# Computed Changes to a Nanobody Against the SUMO-Conjugating Enzyme UBC9

## Target and site

The target is the SUMO-conjugating enzyme UBC9 from Pancrustacea; the sequence shown may be one domain of it. UBC9 is the E2 enzyme that carries the small protein SUMO and helps attach it to other proteins.

Target sequence: MNWECAIPGKKGTPWEGGSYKLRMIFKDDYPSSPPKCKFEPPLFHPNVYPSGTVCLSLLDEDKDWRPAITIKQILLGIQDLLNEPNIKDPAQAEAYTIYCQNRLEYEKRVRAQARAMAATE

The binder is a nanobody, a single antibody domain that meets its target mainly through three loops, CDR1 to CDR3. Residues of both proteins are numbered sequentially along the chains shown.

Starting binder sequence: DVQLVESGGGLVNPGGSLRLSCAASGRISSASIMGWFRQAPGKEREFVVAITYGGRTFDAVSLEGRFTISRDNAKNTVYLQINSLRPEDTAVYYCASDEIFIVELYSRPSYYDYWGQGTLVTVSS

Structure prediction before any mutation:
């Protein structure tokens, strides 16, 4: 089961203005297992794999996933992650390295991404 | 915190047309979905139409295309054009919005977090 979603960047962050499209992929045993969440296209973000898959403990059956977690809570959690990268769980080298080494360059890349992903049709 | 204000309701003859407006606060994001629902006396709130920030539209099949939604993102305003009005279209029309767009849930009232106060449309017989 696949759901199409869009998550806005939070106001007051470099992500603002962007509409970040993702697909939620549910297994037959949902809500026992979390959905897989993929940004399409993949995002420049330390916790997003090159495939677009979101790396978040809330979405890990062995970590913070609980069956009572709602879809809205998942999507709001991903929205929070956008501006609060987890440096302990890097998922892509490019964004992770820039985030750790040059925060100004990181924010420039994020703002450029937000402009490129502004909602149009 | 009031974020949606409907206007344009009133009394209309059968076969007439009416244009409703819903002004949204600047807090509603670029990924938001905005929609129109209606509630006739003694009935449940039902989906009419919705539009995404990018202009993708969804409409209730039973309404046969008589209801057209449009959006002006510069003004944070959506419009509902109602044509060929019938007495059964008499209802309070509500504007609704959500920050997160989910394709599978756009027609469900429980999905939307923000609601206007409604504007009454009465179609005389």
């Amino acid at each position: 089961m696949n759901w199409e979603c869009a998550i806005p960047g939070k106001k007051g962050t470099p992500w603002e203005g962007g509409s970040y499209k993702l697909r939620m992929i549910f297994k037959d045993d949902y809500p026992s297992s979390p959905p897989k969440c993929k940004f399409e296209p993949p995002l420049f973000h330390p916790n997003v794999y090159p495939s677009g898959t979101v790396c978040l403990s809330l979405l890990d059956e062995d970590k913070d996933w609980r069956p009572a977690i709602t879809i809205k809570q998942i999507l709001l959690g991903i929205q929070d992650l956008l501006n609060e990268p987890n440096i302990k769980d890097p998922a892509q080298a490019e964004a992770y390295t820039i985030y750790c080494q040059n925060r100004l360059e990181y924010e420039k890349r994020v703002r450029a991404q937000a402009r490129a992903m502004a909602a149009t049709e | 915190d009031v974020q949606l204000v409907e206007s344009g309701g009133g009394l209309v003859n059968p076969g007439g047309s009416l244009r409703l407006s819903c002004a949204a606060s600047g807090r509603i994001s670029s990924a938001s979905i905005m929609g129109w629902f209606r509630q006739a006396p003694g009935k449940e709130r039902e989906f009419v139409v919705a539009i995404t920030y990018g202009g993708r539209t969804f409409d209730a099949v039973s309404l046969e295309g008589r209801f057209t939604i449009s959006r002006d993102n510069a003004k944070n305003t959506v419009y509902l054009q109602i044509n060929s009005l019938r007495p059964e279209d008499t209802a309070v029309y509500y504007c609704a919005s959500d920050e997160i767009f989910i394709v599978e849930l756009y027609s469900r009232p429980s999905y939307y977090d923000y609601w206007g106060q409604g504007t009454l449309v009465t179609v005389s017989s």

The structures are modelled, and every verdict on binding comes from a predicted interface score, not from an experiment.

The site combines a strand near the start of the target (Asn2 to Pro8) with a helix face bearing Ile71, Lys72, Leu75 and Leu76. Nearby loops add Lys11, Glu16 to Gly18 and Glu121. It therefore offers greasy surface, exposed backbone and charges of both signs.

In the starting model, CDR3 does most of the work. Binder Phe101 and Val103 pair backbone to backbone with target Ala6 and Glu4. Binder Ile100, Ile102 and Leu105 cover hydrophobic surface, while Asp98 and Asp113 form salt bridges with target Lys72. From CDR2, binder Arg56 forms a salt bridge with target Glu4.

Each candidate below is built on the template, meaning the best design so far.

## Ile102→Met

This change is in CDR3. Ile102→Met vs. the template, in predicted binding: a large advantage to the template. Ile102 sits against target Trp3, Cys5 and Leu75, whereas Met102 has no reliably modelled position. Both side chains are hydrophobic, so the difference in shape is a likelier reason than a loss of greasiness. The template stays as it is.

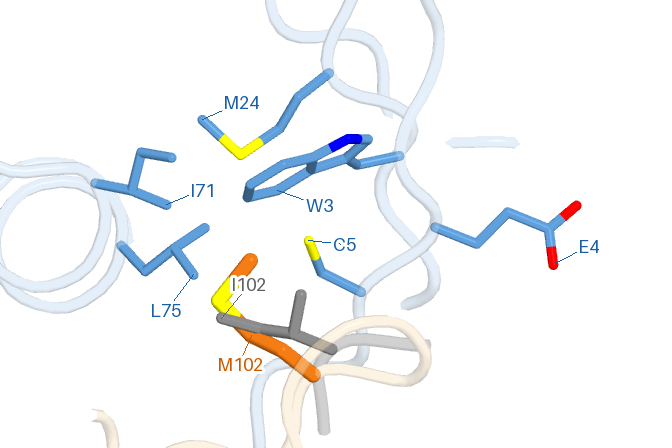
Ile102→Met on the binder, with the old side chain in gray, the new one in orange and target residues including Trp3, Cys5 and Leu75 in blue. In every panel, a dashed line is a polar contact in that particular model; the text goes by what most predictions agree on, which may be fewer bonds.

## Tyr106→Arg with Ser107→Gly

These neighbors lie farther along CDR3. Together, the two changes appear to improve predicted binding to the target by a large margin. Neither original residue holds a lasting contact with the target, and neither replacement gains one. The contacts therefore do not explain the result, and the pair cannot be separated into individual effects. Arg106 and Gly107 both enter the template.

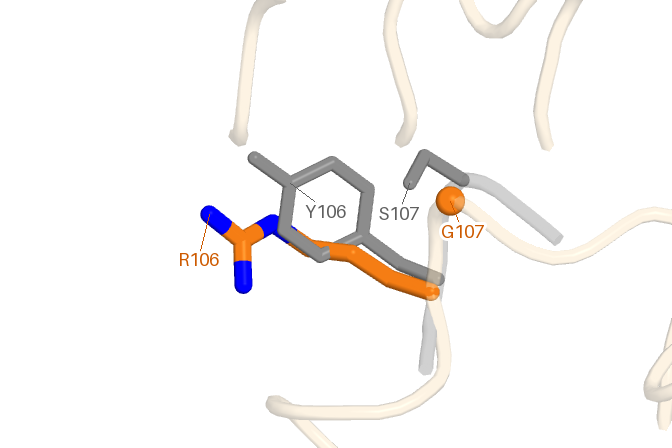
Tyr106→Arg and Ser107→Gly on the binder, with no target residue close enough to be drawn.

## Glu104→Asp

Position 104 is in the middle of CDR3. We would call Glu104→Asp a clear loser for predicted binding, far behind the template. The Glu104 side chain rests on target Trp3 and hydrogen-bonds to the backbone of target Glu4. Asp104 keeps the Trp3 contact but loses the hydrogen bond. Asp has the same charge on a shorter side chain, so reach is the probable problem. Glu104 is retained.

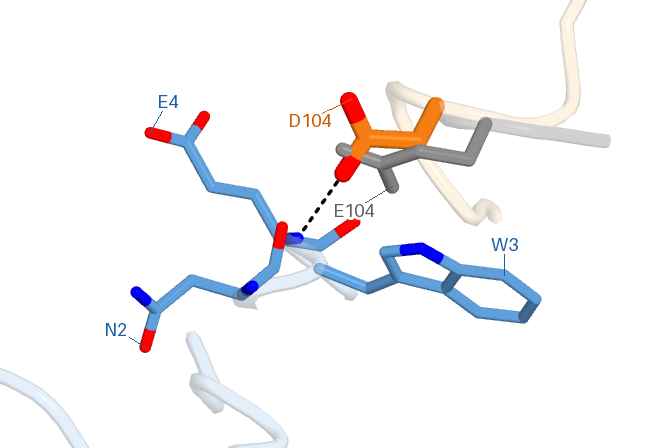
Glu104→Asp on the binder, with target Asn2, Trp3 and Glu4.

## Arg56→Glu with Tyr111→Ala

This candidate joins a CDR2 change to a CDR3 change. For the double variant on the binder, predicted affinity is greatly decreased relative to the template. Arg56 forms a salt bridge with target Glu4, and the backbone of Tyr111 hydrogen-bonds to target Lys72. Neither replacement has a dependable modelled position. Glu56 would bring negative charge toward a negative residue, a plausible source of trouble, but the two effects cannot be separated. Both changes are dropped.

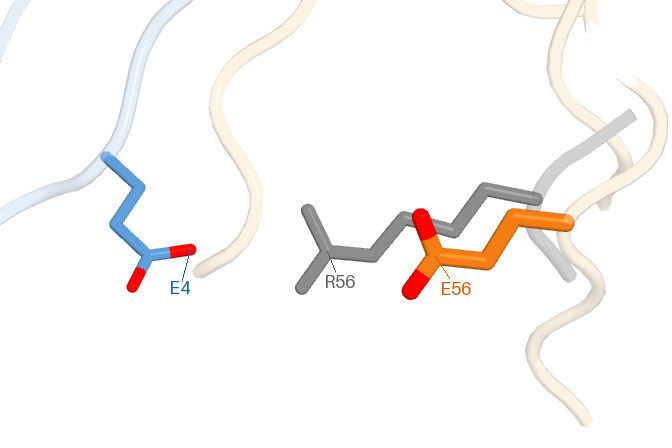
Arg56→Glu on the binder, with target Glu4.

## Glu104→Trp

Here position 104 receives a large aromatic side chain. Our model suggests that Glu104→Trp strongly hinders recognition of the target. Glu104 combines contact with target Trp3 and a side-chain hydrogen bond to the backbone of target Glu4. Trp104 cannot be placed with confidence, so no stacking on Trp3 can be claimed. The loss of the carboxylate, together with the added bulk, probably contributes. The template keeps Glu104.

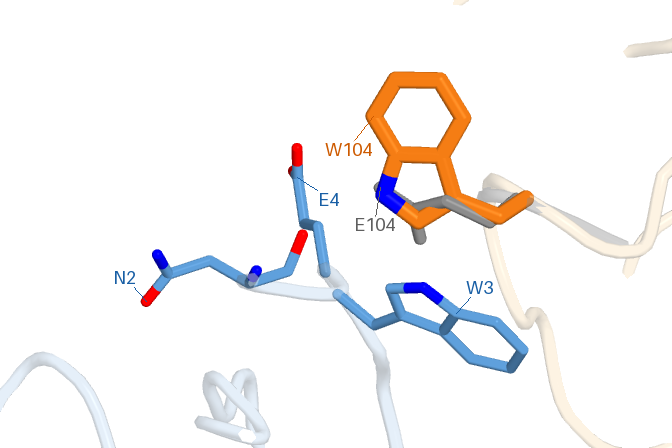
Glu104→Trp on the binder, laid onto the earlier design's pose, with target Asn2, Trp3 and Glu4.

## Gly54→Asn

Position 54 is in CDR2, at the margin of the interface. Gly54→Asn vs. the template, in predicted binding: essentially a tie. Gly54 only grazes target Glu121. Asn54 skims Ala119, Thr120 and Glu121 without forming a firm contact with any of them. Added polar atoms at this edge seem to bring little when they find no defined partner. The template keeps Gly54.

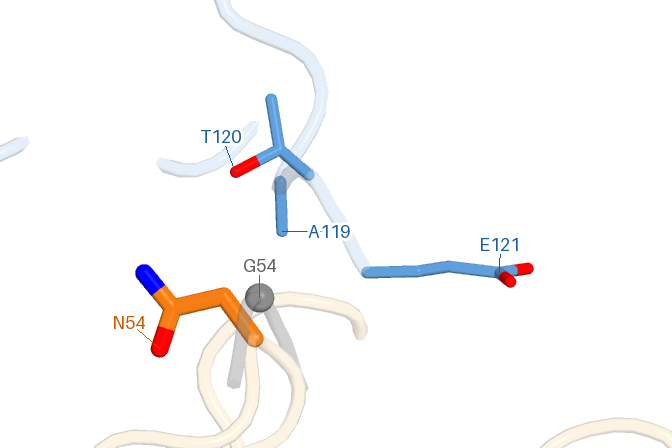
Gly54→Asn on the binder, with target Ala119, Thr120 and Glu121.

## Asp113→Trp

Position 113 is near the end of CDR3. Asp113→Trp appears to impair predicted binding to the target, though less severely than the changes at position 104. Asp113 forms a salt bridge with target Lys72, while Trp113 makes no lasting contact with the target. An uncharged side chain cannot replace that ionic partner, which probably accounts for the decline. Asp113 stays.

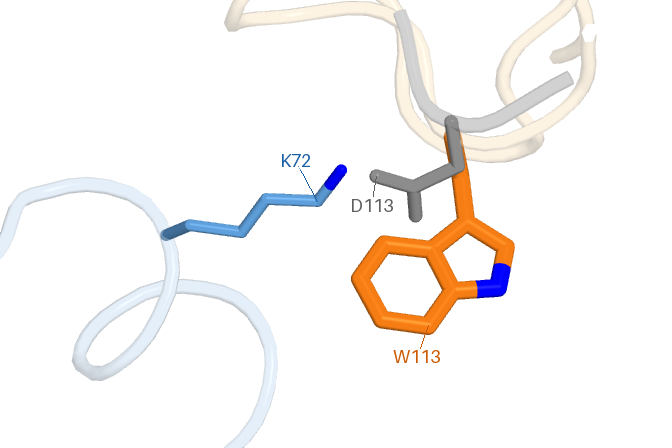
Asp113→Trp on the binder, with target Lys72.

## Ile102→Leu

This change swaps one hydrophobic side chain for another of the same size. We would call Ile102→Leu a loser for predicted binding, and by a wide margin. Leu102 still lies against target Trp3, Cys5 and Leu75, just as Ile102 does, so the listed contacts do not explain the drop. Isoleucine branches next to the backbone, unlike leucine or methionine, and that shape may matter here. Ile102 remains in the template.

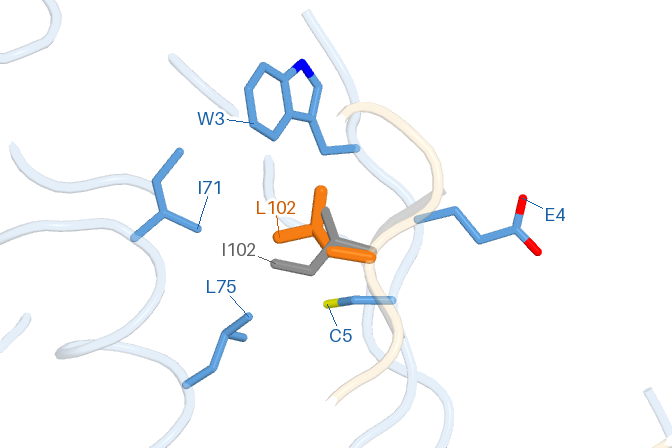
Ile102→Leu on the binder, with target residues including Trp3, Cys5 and Leu75.

## Glu99→Asp

Position 99 is near the start of CDR3. For variant Glu99→Asp on the binder, predicted affinity is increased relative to the template. Both the old and new side chains come only marginally near target Pro8. The change keeps the negative charge and shortens the side chain, but the contacts give no reason for the gain. Asp99 joins Arg106 and Gly107 in the template.

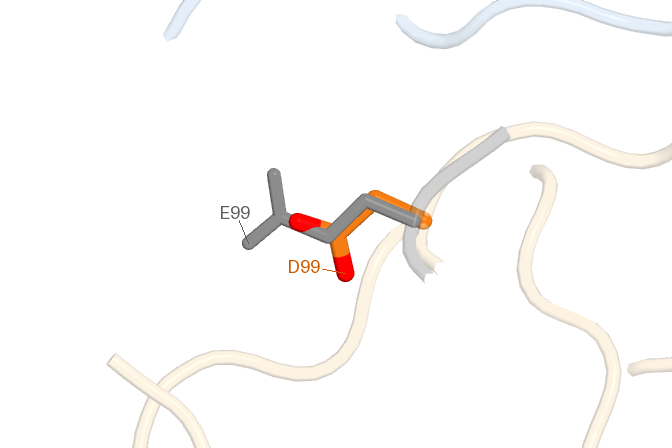
Glu99→Asp on the binder, with no target residue close enough to be drawn.

## Tyr53→Arg with Glu104→Tyr

This candidate pairs a CDR2 change with another test of position 104. Our model suggests that the combination severely hinders recognition of the target. Tyr53 lies against target Ala119; the Arg53 side chain instead hydrogen-bonds to the backbone of Gly17. Tyr104 still touches target Trp3 but loses Glu104's hydrogen bond to the Glu4 backbone.

Elsewhere, binder Thr52 gains a hydrogen bond and close contact with target Glu121, and binder Phe101 reaches Cys5. These gains evidently do not compensate, perhaps because the lost hydrogen bond matters more, though the pair leaves the cause open. The template is unchanged.

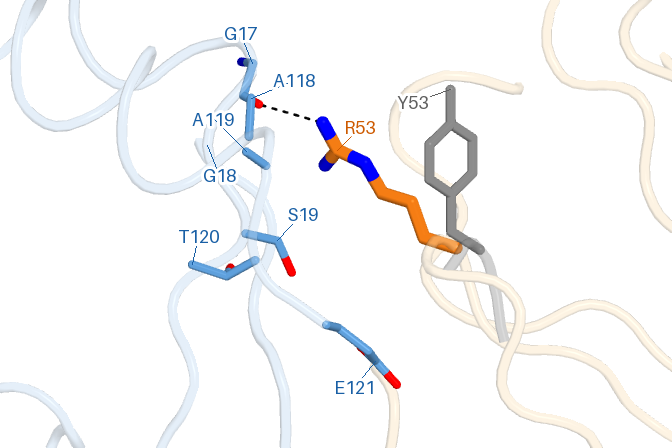
Tyr53→Arg on the binder, with target residues including Gly17, Ala119 and Glu121.

## Ala31→Asp with Glu104→Leu

Ala31 is in CDR1, and Glu104 in CDR3. The double change vs. the template, in predicted binding: a large advantage to the template. Ala31 nestles against target Ala6, Ile7 and Pro8, while Glu104 contacts Trp3 and the Glu4 backbone. Neither replacement has a trustworthy modelled position. Asp31 would put charge beside a largely hydrophobic patch, and Leu104 cannot form the old side-chain hydrogen bond; either could contribute. Neither change is kept.

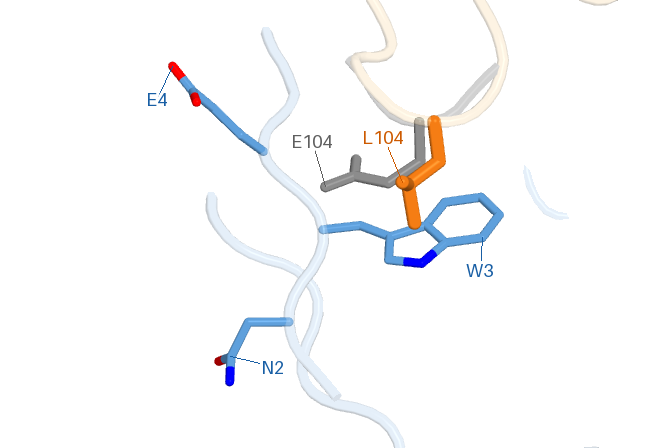
Glu104→Leu on the binder, laid onto the earlier design's pose, with target Asn2, Trp3 and Glu4.

## Tyr53→Phe with Glu104→Asp

Here a conservative CDR2 change accompanies the shorter acid at position 104. Together they appear to impair predicted binding to the target by a large margin. Tyr53 rests on target Ala119, and Glu104 holds Trp3 and the Glu4 backbone; the positions of both new side chains are uncertain. Glu104→Asp also fares far worse alone, on an earlier template, so it is a reasonable suspect. The effect of Phe53 remains unresolved. The template keeps Tyr53 and Glu104.

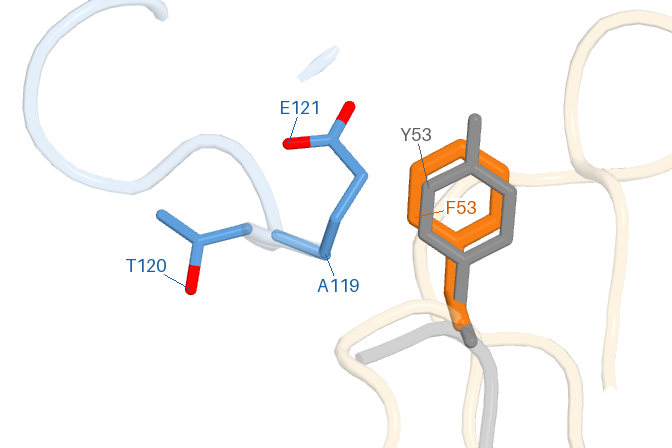
Tyr53→Phe on the binder, with target Ala119, Thr120 and Glu121.

## Glu104→Pro with Asp113→Asn

Both changes fall in CDR3. We would call this pair a decisive loser for predicted binding. Pro104 keeps contact with target Trp3 but not the hydrogen bond to the Glu4 backbone. Asn113 merely grazes Lys72, where Asp113 forms a salt bridge. Binder Ser30 also exchanges its packing against target Gly17 for a hydrogen bond to that residue's backbone. The loss of two polar interactions is a likely cause, with no way to divide the blame. Both original residues stay.

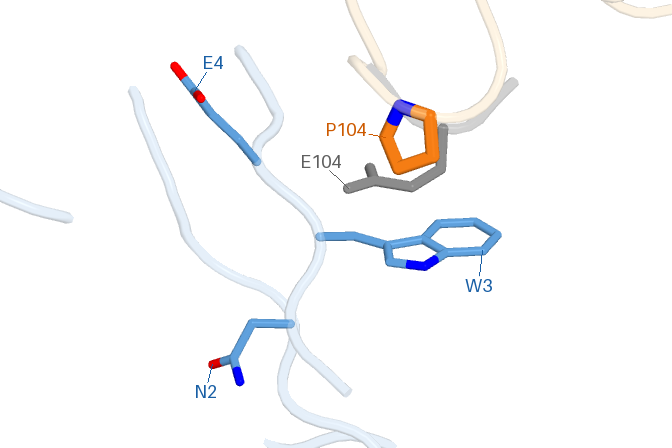
Glu104→Pro on the binder, with target Asn2, Trp3 and Glu4.

## Tyr111→Met

Position 111 lies late in CDR3. For variant Tyr111→Met on the binder, predicted affinity is decreased relative to the template. The backbone hydrogen bond from Tyr111 to target Lys72 disappears, leaving Met111 in slight contact with that lysine. Binder Ser30 also loses its contact with Gly17, and Ile102 its contact with Trp3. Because the lost bond comes from the backbone, the new side chain may act indirectly, by disturbing the loop. Tyr111 stays.

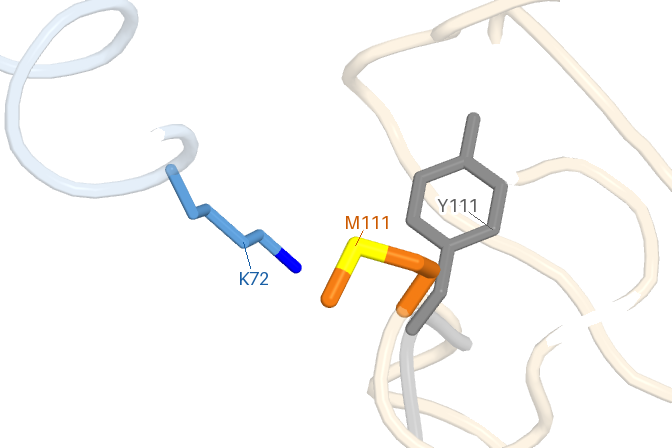
Tyr111→Met on the binder, with target Lys72.

## Val103→Arg

Position 103 is in the CDR3 stretch that pairs with the target's strand. Our model suggests that Val103→Arg enhances recognition of the target. Val103 already lies against Glu4 and shares a backbone-to-backbone hydrogen bond with it. Arg103 keeps both interactions and adds a salt bridge to Glu4, a sensible match of opposite charges and the likeliest reason for the gain. Binder Phe101 also reaches Cys5, although Tyr53 loses its contact with Ala119. Arg103 enters the template.

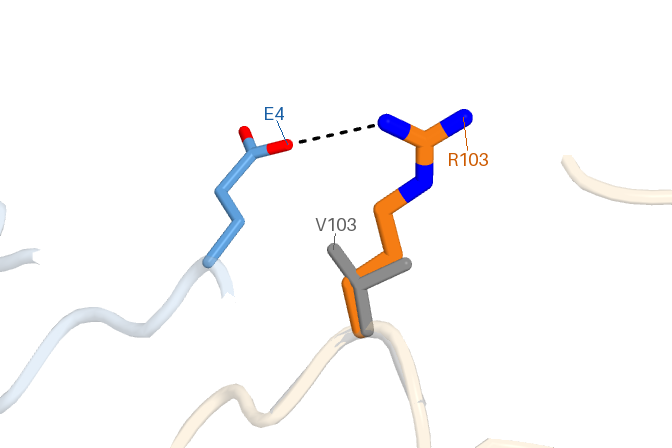
Val103→Arg on the binder, with target Glu4.

## The final design

The best design overall carries Glu99→Asp, Val103→Arg, Tyr106→Arg and Ser107→Gly. It is predicted to bind far better than the starting design, with a confidently modelled interface.

Final binder sequence: DVQLVESGGGLVNPGGSLRLSCAASGRISSASIMGWFRQAPGKEREFVVAITYGGRTFDAVSLEGRFTISRDNAKNTVYLQINSLRPEDTAVYYCASDDIFIRELRGRPSYYDYWGQGTLVTVSS

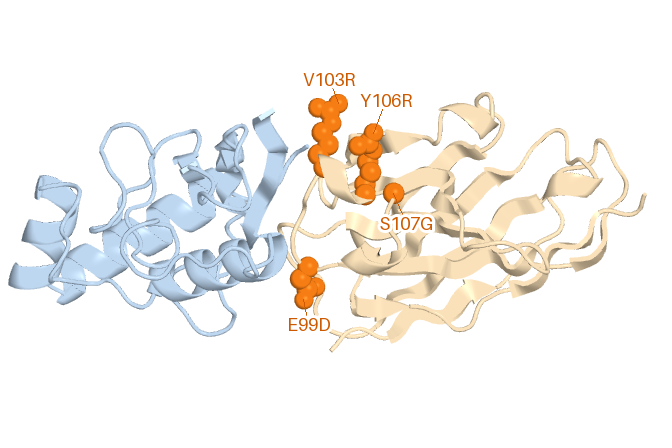
The whole final complex, with the target in pale blue, the binder in pale orange and the side chains that differ from the start as orange spheres.

## What this target wants from a binder

The predictions favor a CDR3 that pairs with the target's first strand while reaching the neighboring helix. Position 104 is the most heavily tested. Glu is favored there, where its side chain both touches Trp3 and hydrogen-bonds to the Glu4 backbone. Asp and Trp each fare far worse alone; Tyr, Leu and Pro appear only in losing pairs. Contact with Trp3 alone does not seem to be enough.

Position 102 favors Ile against Trp3, Cys5 and Leu75. Neither Met nor Leu is an adequate substitute, so hydrophobicity alone is a poor guide.

Charge should complement the target. Around Glu4, the predictions favor Arg at position 103, alongside Arg56. Reversing the charge at 56 looks unwise, although it is tested only together with Tyr111→Ala. Facing Lys72, Asp113 is favored over Trp; Asn appears only in a losing pair. Asp98 forms a similar salt bridge but is never varied. Tyr111 is also worth keeping, since Met does worse, even though its hydrogen bond comes from the backbone.

Small, hydrophobic Ala31 suits the patch formed by Ala6, Ile7 and Pro8, but the case against Asp there rests on a paired change. The role of Tyr53 is also unsettled. Position 54 appears tolerant, with Asn no better than Gly.

Finally, the benefits of Asp99 and of the Arg106 and Gly107 pair are predicted but not explained by contacts. They are worth retaining in this design, but they are weak grounds for a general rule.